Fitting a nanobody to a thioesterase-like protein

How do you grip a surface where greasy side chains, charged groups and exposed backbone lie side by side? That was the problem posed by two helices and a neighbouring loop on our target, a fluoroacetyl-CoA-specific thioesterase-like domain-containing protein from Bacillota. Every structure and outcome you will hear about was computed, and none came from an assay.

The target sequence, possibly a single domain, was: MEDLKVGLTAAKTVTVGRDDLAVHVGSGDAEVYATPKLVNLIESVSASLVLEHLSDPELTSVGTLVNISHLAATPEGMKVTAEVEITEVDGRRIVFSVTARDEKDLICKGTHERFVVARTKFISKAKAKLN

The starting nanobody was: EVQLVESGGGLVQTGDSLRLSCAASGSTSGIYQMAWFRQAPGKQRELVARVVSGYGGFYADFAKVRFTISRDTAKQTVYLQMSSLRPEDTAVYYCAVFLDDGAYWGQGTQVTVSS

The predicted pose of the binder on its target:
């Protein structure tokens, strides 16, 4: 892959909204930042880092593994920052180390994996399952 | 089928600004990426900037400071705001849009920057 290499980093910050709470996402009944939304944040920042370093408009990436611990609760209104670093590039496979913090604590630690794919071919293969 | 109408190119002086526009029409509901490329004489076509649905803009290194890409989704139009133009920005600028069935390309608009 073009400019993808070990050591590239990115960060993204969101403010926890009402629609990000577990009770409203449907992942539980607590009024705290939902684990699926934390996963979404991690995938969003990781995918964006890959897109920034791909010059071929036909290439994209897809998530293949999320292996994280959600270590602490975050209330509505608080900011969460996810940080990722590329730790391996093995052909089309990309491995990230992941952390996230709210305004007080470390709330996430783990890894994420993505694969670089040709978007049109990948989608066509998936759609072929409808036959 | 998607049709592209490009505008905004021309002859300008070093330091000037230009705004390129590219309006997409036809079967546009599946456009997931819109981009500007450029090709100078004797050089390969190169990405200038792109906007991908769900993400912001992405830029080549030479464009990161001076150029801004934006998309008006309601009009299916992509813009390239070019500032502080230099003679090395002289090129034909191409609009491209990307859908599941492939890419559609504009015919290009000439940008010429005189010293």
């Amino acid at each position: 892959m073009e400019d993808l290499k070990v050591g590239l980093t990115a960060a993204k910050t969101v403010t926890v909204g009402r629609d990000d709470l577990a009770v409203h996402v449907g992942s539980g009944d607590a009024e705290v930042y939902a684990t699926p939304k934390l996963v979404n944040l991690i995938e969003s920042v990781s995918a964006s880092l890959v897109l920034e370093h791909l010059s071929d408009p036909e290439l994209t990436s897809v998530g293949t593994l999320v292996n994280i611990s959600h270590l602490a609760a975050t209330p509505e209104g608080m900011k969460v920052t996810a940080e990722v670093e590329i730790t391996e590039v093995d052909g089309r496979r990309i491995v990230f180390s992941v952390t996230a913090r709210d305004e007080k604590d470390l709330i996430c630690k783990g890894t994420h994996e993505r694969f670089v794919v040709a978007r049109t071919k990948f989608i066509s293969k998936a759609k072929a399952k409808l036959n | 089928e998607v049709q592209l109408v490009e505008s905004g190119g021309g002859l300008v002086q070093t330091g000037d600004s230009l705004r390129l526009s590219c309006a997409a029409s036809g079967s546009t509901s599946g456009i997931y990426q819109m981009a500007w490329f450029r090709q100078a004489p004797g050089k390969q076509r190169e990405l200038v900037a792109r906007v991908v649905s769900g993400y912001g803009g992405f830029y080549a290194d030479f464009a990161k400071v001076r150029f801004t890409i934006s998309r008006d989704t309601a009009k299916q139009t992509v813009y390239l705001q070019m500032s502080s133009l230099r003679p090395e920005d002289t090129a034909v600028y191409y609009c491209a849009v990307f859908l599941d069935d492939g890419a559609y390309w504009g015919q290009g608009t000439q940008v010429t920057v005189s010293s």

Numbering runs sequentially along each chain and follows no antibody scheme. Substitutions were always in the nanobody, and each candidate was built on and compared with the incumbent, the best design so far.

Candidate 1. We began with Asp101Glu in CDR3, where the aspartate had no steady contact with the target. With it in the sequence, predicted affinity was about the same. The glutamate found no partner either, so its extra length probably mattered little. The starting design remained the incumbent.

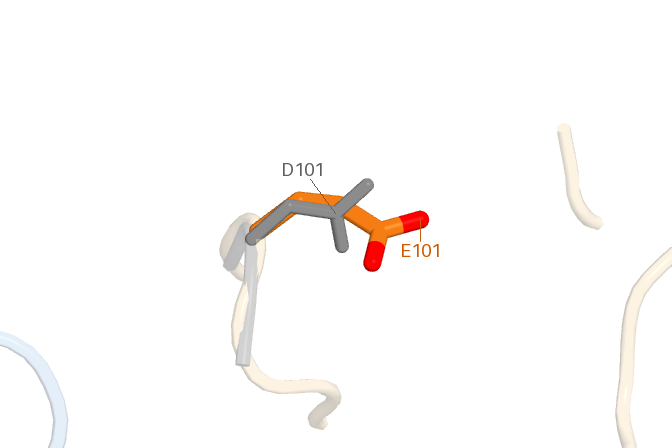
Asp101Glu, with the old side chain gray and the new one orange; target residues are blue in close-ups, but none is near enough to appear here. Dashes in these pictures mark polar contacts in a single prediction; the text goes by what most predictions agree on, which may be fewer bonds.

Candidate 2. Next came Phe58His/Leu99Phe. In CDR2, Phe58 lay against target Ser48, Leu51 and Glu52, while Leu99 in CDR3 grazed target Thr120. My read on the prediction: probably a large loss in affinity. No reliable pose emerged, and either the more polar ring or the added bulk could have been responsible.

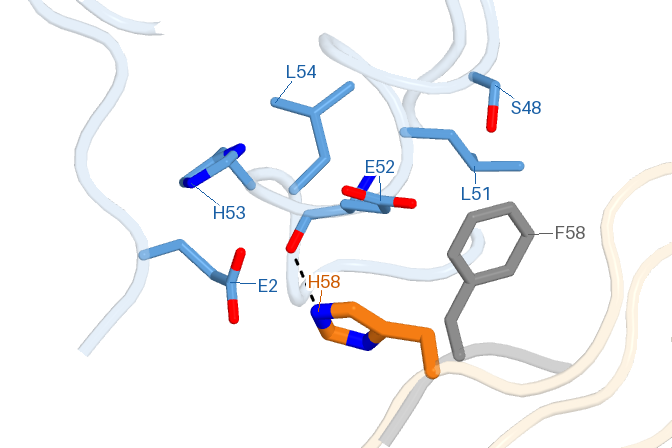
Phe58His, with target Glu2, Ser48, Leu51, Glu52, His53 and Leu54.

Candidate 3. Leu99Gln/Asp100Val changed that same leucine and its neighbour, which formed salt bridges with target Arg119 and Lys127. Binding-wise, the variant was predicted to be impaired. Its placement was uncertain. Valine cannot pair with those positive charges, a plausible cause, though the glutamine may have contributed.

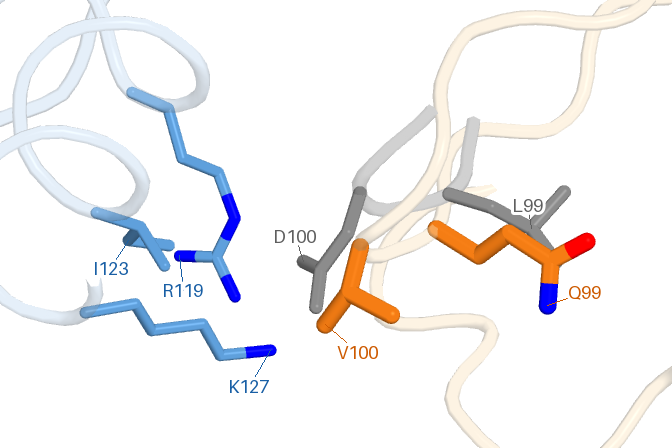
Leu99Gln/Asp100Val, with target Arg119, Ile123 and Lys127.

Candidate 4. Tyr55His/Phe98Tyr altered two rings: Tyr55 in CDR2 covered target Ala47, Ser48 and Leu51, and Phe98 in CDR3 rested on target Pro57. With both substitutions in, computed affinity was essentially unchanged. His55 kept only Leu51, while Tyr98 reached Glu58 as well as Pro57, so a loss and a gain may have cancelled. The incumbent stayed.

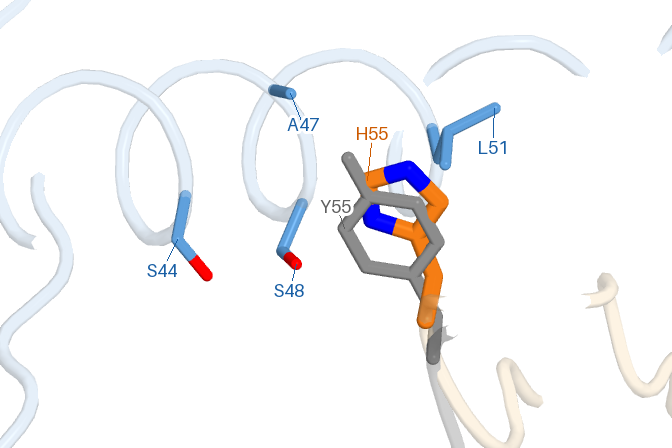
Tyr55His, with target Ser44, Ala47, Ser48 and Leu51.

Candidate 5. Tyr32Phe removed the hydroxyl from a CDR1 ring that leaned on target Arg119. The prediction here was a probable loss in affinity. The complex could not be modelled with confidence, and the contacts did not explain why the hydroxyl should matter.

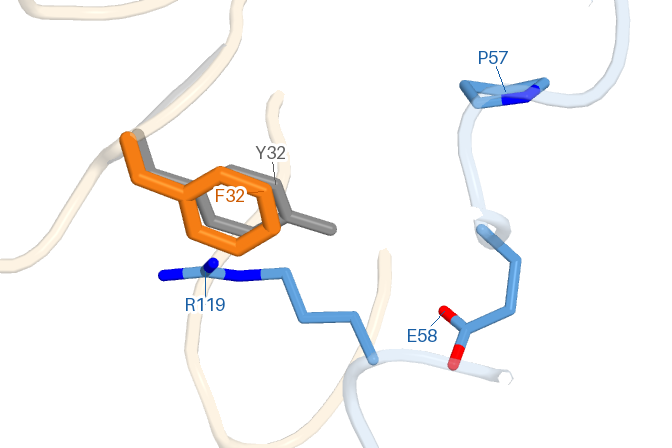
Tyr32Phe, with target Pro57, Glu58 and Arg119.

Candidate 6. Arg50Tyr/Phe58His replaced the ring over target Ser48, Leu51 and Glu52, along with a CDR2 arginine that hydrogen-bonded to the backbone of target Leu51 and Leu54. Predicted binding was severely impaired. There was no trustworthy pose. Tyrosine could hardly reproduce arginine's spread of hydrogen-bond donors, but His58 was again a suspect.

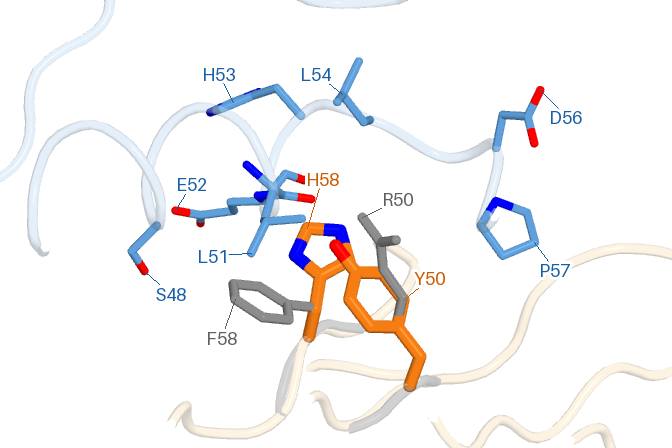
Arg50Tyr/Phe58His laid onto the earlier design's pose, with target Ser48, Leu51, Glu52, His53, Leu54, Asp56 and Pro57.

Candidate 7. Arg50Gly/Phe98Gln exchanged the backbone-binding arginine and the ring on target Pro57. Once these were in, expected affinity was far lower. The nanobody had no clear placement, perhaps because it had given up two holds on the same stretch of target.

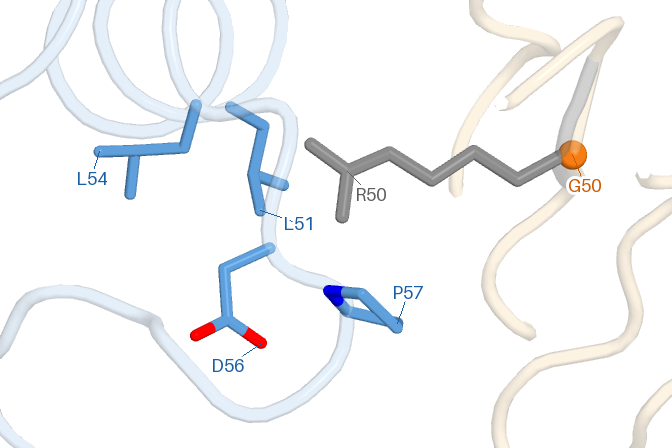
Arg50Gly laid onto the earlier design's pose, with target Leu51, Leu54, Asp56 and Pro57.

Candidate 8. Val52Leu added one carbon to a CDR2 residue that just brushed target Leu51. I read the prediction as a steep drop in affinity. No dependable pose remained. Leucine may have crowded the neighbouring rings or shifted the loop, but so light a contact did not establish the cause.

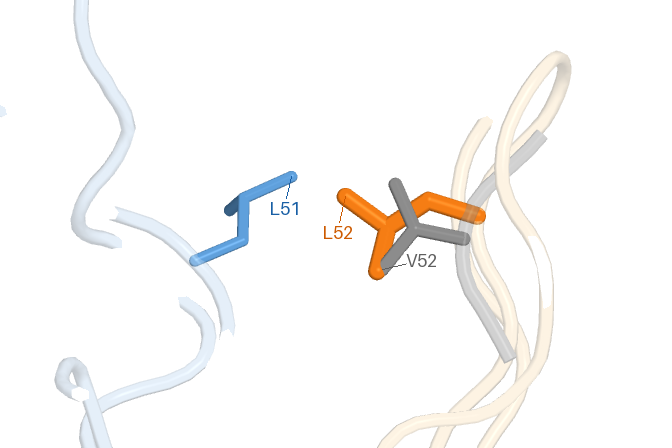
Val52Leu, with target Leu51.

Candidate 9. Phe98Tyr, now alone, added a hydroxyl to the ring on target Pro57. In modelled binding, this variant was improved, and it became the incumbent. Tyr98 touched both Pro57 and Glu58, and the nanobody's Arg50 also settled against Pro57. A polar-tipped ring seemed to suit a proline with an acidic neighbour, which suggested that His55 had offset this gain in candidate 4.

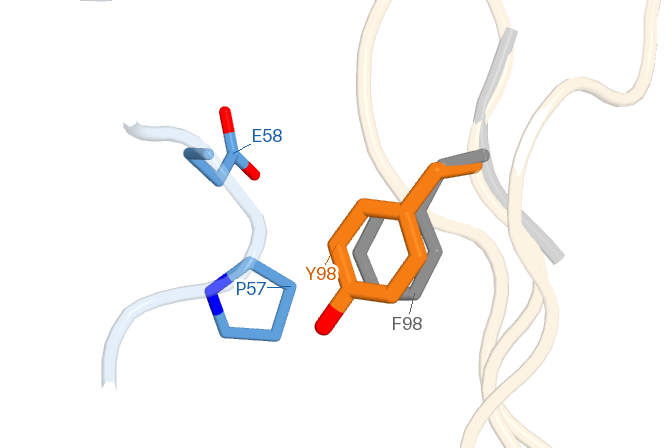
Phe98Tyr, with target Pro57 and Glu58.

Candidate 10. In Tyr32Arg/Ser53Asp, the tyrosine had rested on target Arg119, while the CDR2 serine had no lasting contact. With this pair in place, predicted affinity was higher, and both were carried forward. Neither new residue held a steady contact, although the nanobody's Asp100 now met target Ile123. The loops may have adjusted, but I could credit neither substitution alone.

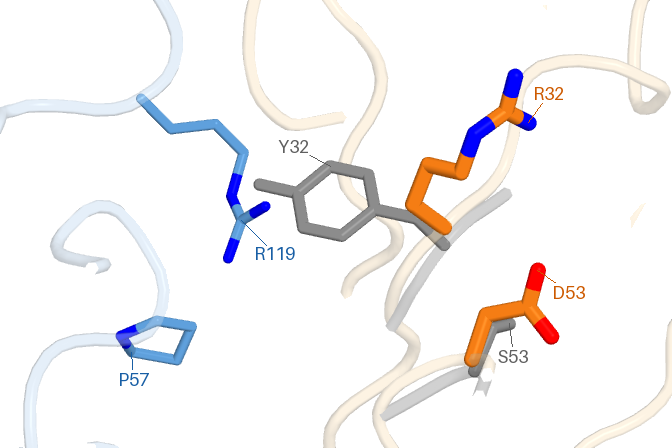
Tyr32Arg/Ser53Asp, with target Pro57 and Arg119.

Candidate 11. Tyr55Phe took the hydroxyl off the ring covering target Ala47, Ser48 and Leu51. My read on the model: probably a gain in affinity, giving us a new incumbent. Phe55 kept those contacts and added Ser44. A wholly nonpolar ring presumably lay more snugly along this helix, consistent with histidine's smaller footprint earlier.

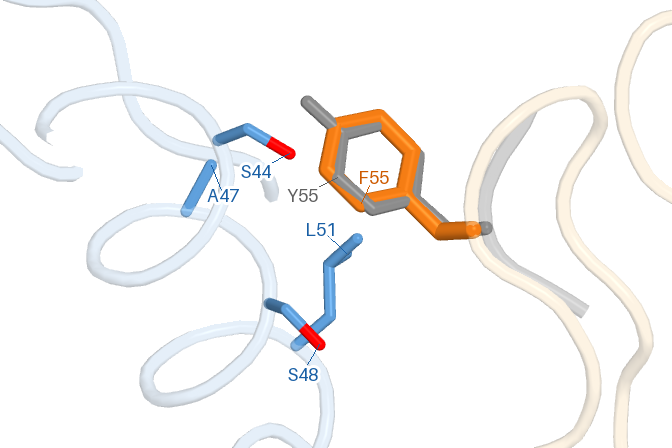
Tyr55Phe, with target Ser44, Ala47, Ser48 and Leu51.

Candidate 12. Gly57Ala/Asp101Glu involved a CDR2 glycine with no steady target contact and an aspartate that by now skimmed target Thr120. Predicted binding was improved, and both substitutions joined the incumbent. Ala57 gained no partner, and Glu101 still only skimmed Thr120. Alanine might have stiffened the loop, since Asp101Glu alone had been neutral, but that comparison came from an earlier design.

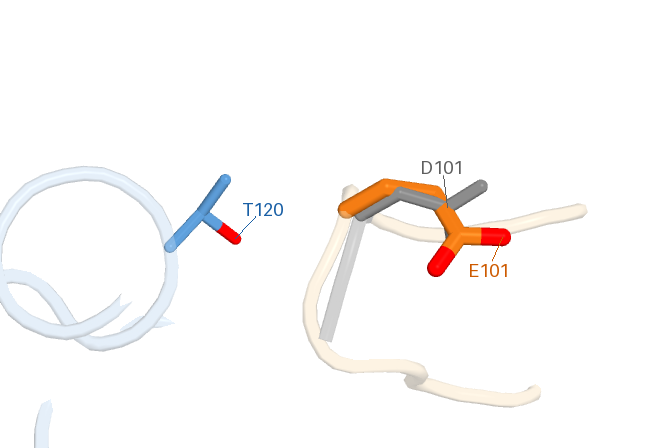
Asp101Glu, with target Thr120.

Candidate 13. Phe58His was tried by itself, with the phenylalanine now sitting on target Leu51 and Glu52. Once histidine was in, computed affinity was much lower. The pose became uncertain, suggesting that a smaller, polar ring covered the leucine poorly. This substitution alone could have accounted for candidates 2 and 6.

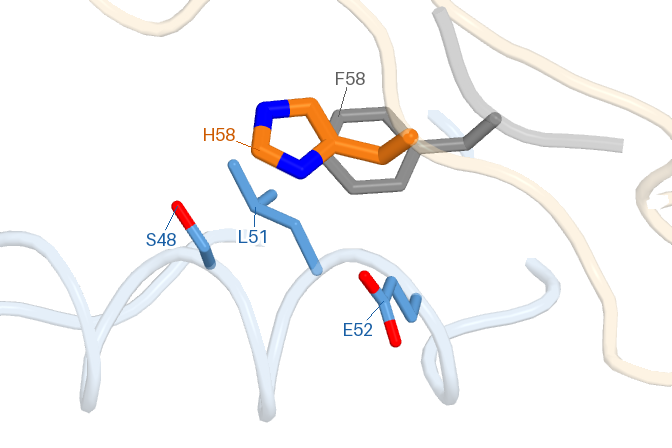
Phe58His, with target Ser48, Leu51 and Glu52.

Candidate 14. Arg50Gly/Phe58Ser shortened both that phenylalanine and the arginine, which held the backbone of target Leu51 and Leu54 and lay against Pro57. The prediction pointed to a heavy loss in affinity. No convincing complex was found, probably because such small residues left the middle of the interface unfilled.

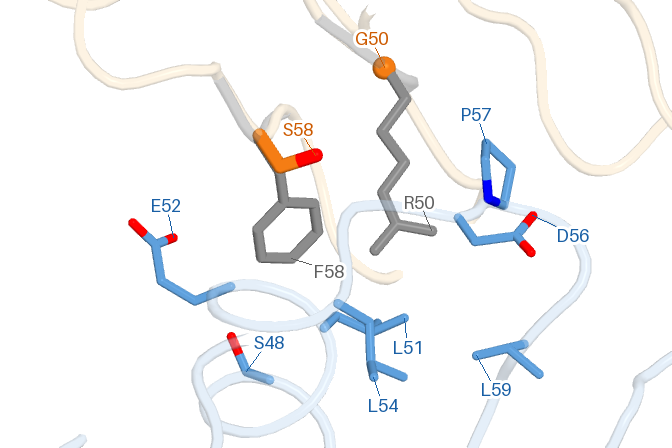
Arg50Gly/Phe58Ser laid onto the earlier design's pose, with target Ser48, Leu51, Glu52, Leu54, Asp56, Pro57 and Leu59.

Candidate 15. Arg50Ser/Phe55Met changed the same arginine and the ring spanning target Ser44, Ala47, Ser48 and Leu51. Binding-wise, the variant was predicted to be badly impaired. Its position could not be pinned down. Serine was probably too short to reach the backbone, and methionine lacked a flat face, but their effects were inseparable.

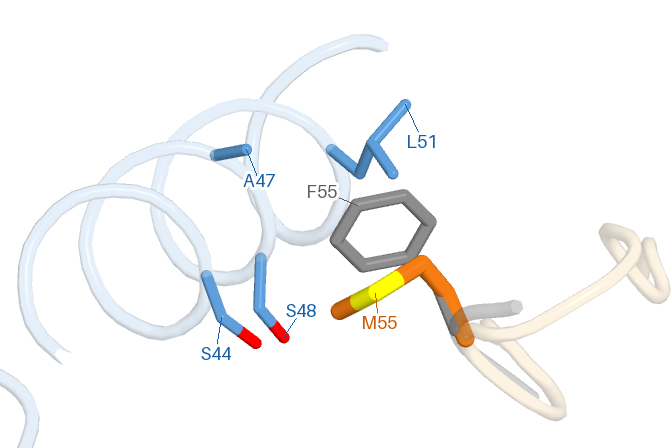
Phe55Met laid onto the earlier design's pose, with target Ser44, Ala47, Ser48 and Leu51.

Candidate 16. For Arg32His/Glu101Phe, the arginine had come to sit near the like charge of target Arg119, and the glutamate lightly touched target Thr120. With both replaced, expected affinity was far lower. Yet His32 hydrogen-bonded to Arg119 and rested against it, while Phe101 still grazed Thr120. Those contacts did not explain the loss; removing an acid near a positive patch was one possibility.

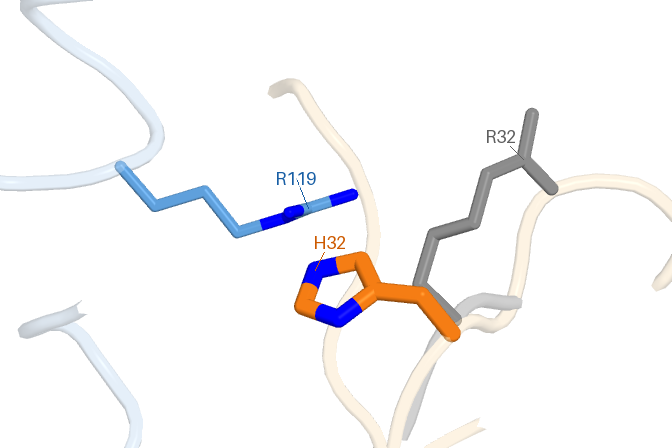
Arg32His, with target Arg119.

Candidate 17. Phe55Arg/Gly102Ser replaced the ring along the target helix and a CDR3 glycine in faint contact with target Glu58 and Thr120. My read on the computation: probably a large loss in affinity. No pose was credible. A charge would likely sit poorly over target Ala47 and Leu51, though serine might also have strained CDR3.

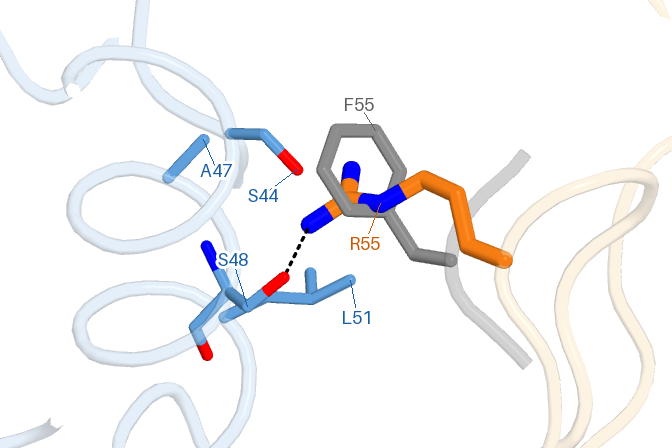
Phe55Arg, with target Ser44, Ala47, Ser48 and Leu51.

The best design overall was therefore candidate 12, carrying Tyr32Arg/Ser53Asp/Tyr55Phe/Gly57Ala/Phe98Tyr/Asp101Glu. It was predicted to bind far better than the start, with a confidently modelled interface.

Its sequence was: EVQLVESGGGLVQTGDSLRLSCAASGSTSGIRQMAWFRQAPGKQRELVARVVDGFGAFYADFAKVRFTISRDTAKQTVYLQMSSLRPEDTAVYYCAVYLDEGAYWGQGTQVTVSS

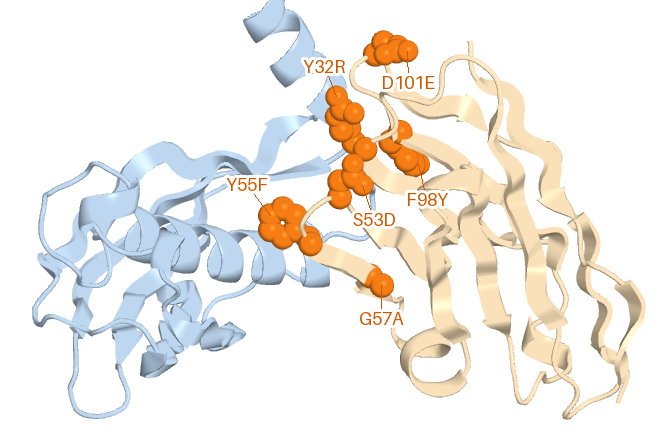
The whole final complex, with the target pale blue, the nanobody pale orange and side chains that differ from the start as orange spheres.

So what did this target want? The predictions favored nonpolar aromatic rings at nanobody positions 55 and 58, flanking target Leu51, and tyrosine at 98 against target Pro57 and Glu58. They favored keeping Arg50 as a long hydrogen-bond donor to the target backbone, and an acid at 100 facing target Lys127, although neither position was ever changed alone.

The nanobody's Gln33, Phe37, Leu47 and Lys64 completed the modelled interface but went untested. Gln33 hydrogen-bonded to the backbone of target Pro57, Phe37 lay against that proline, Leu47 met target Ser55, and Lys64 formed a salt bridge with target Glu52.

The predictions argued against histidine at nanobody position 58, leucine at 52 and phenylalanine at 32, and less directly against giving up the ring at 55. Above all, they favored keeping target Leu51 and Pro57 covered, with hydrogen bonds to the backbone around them.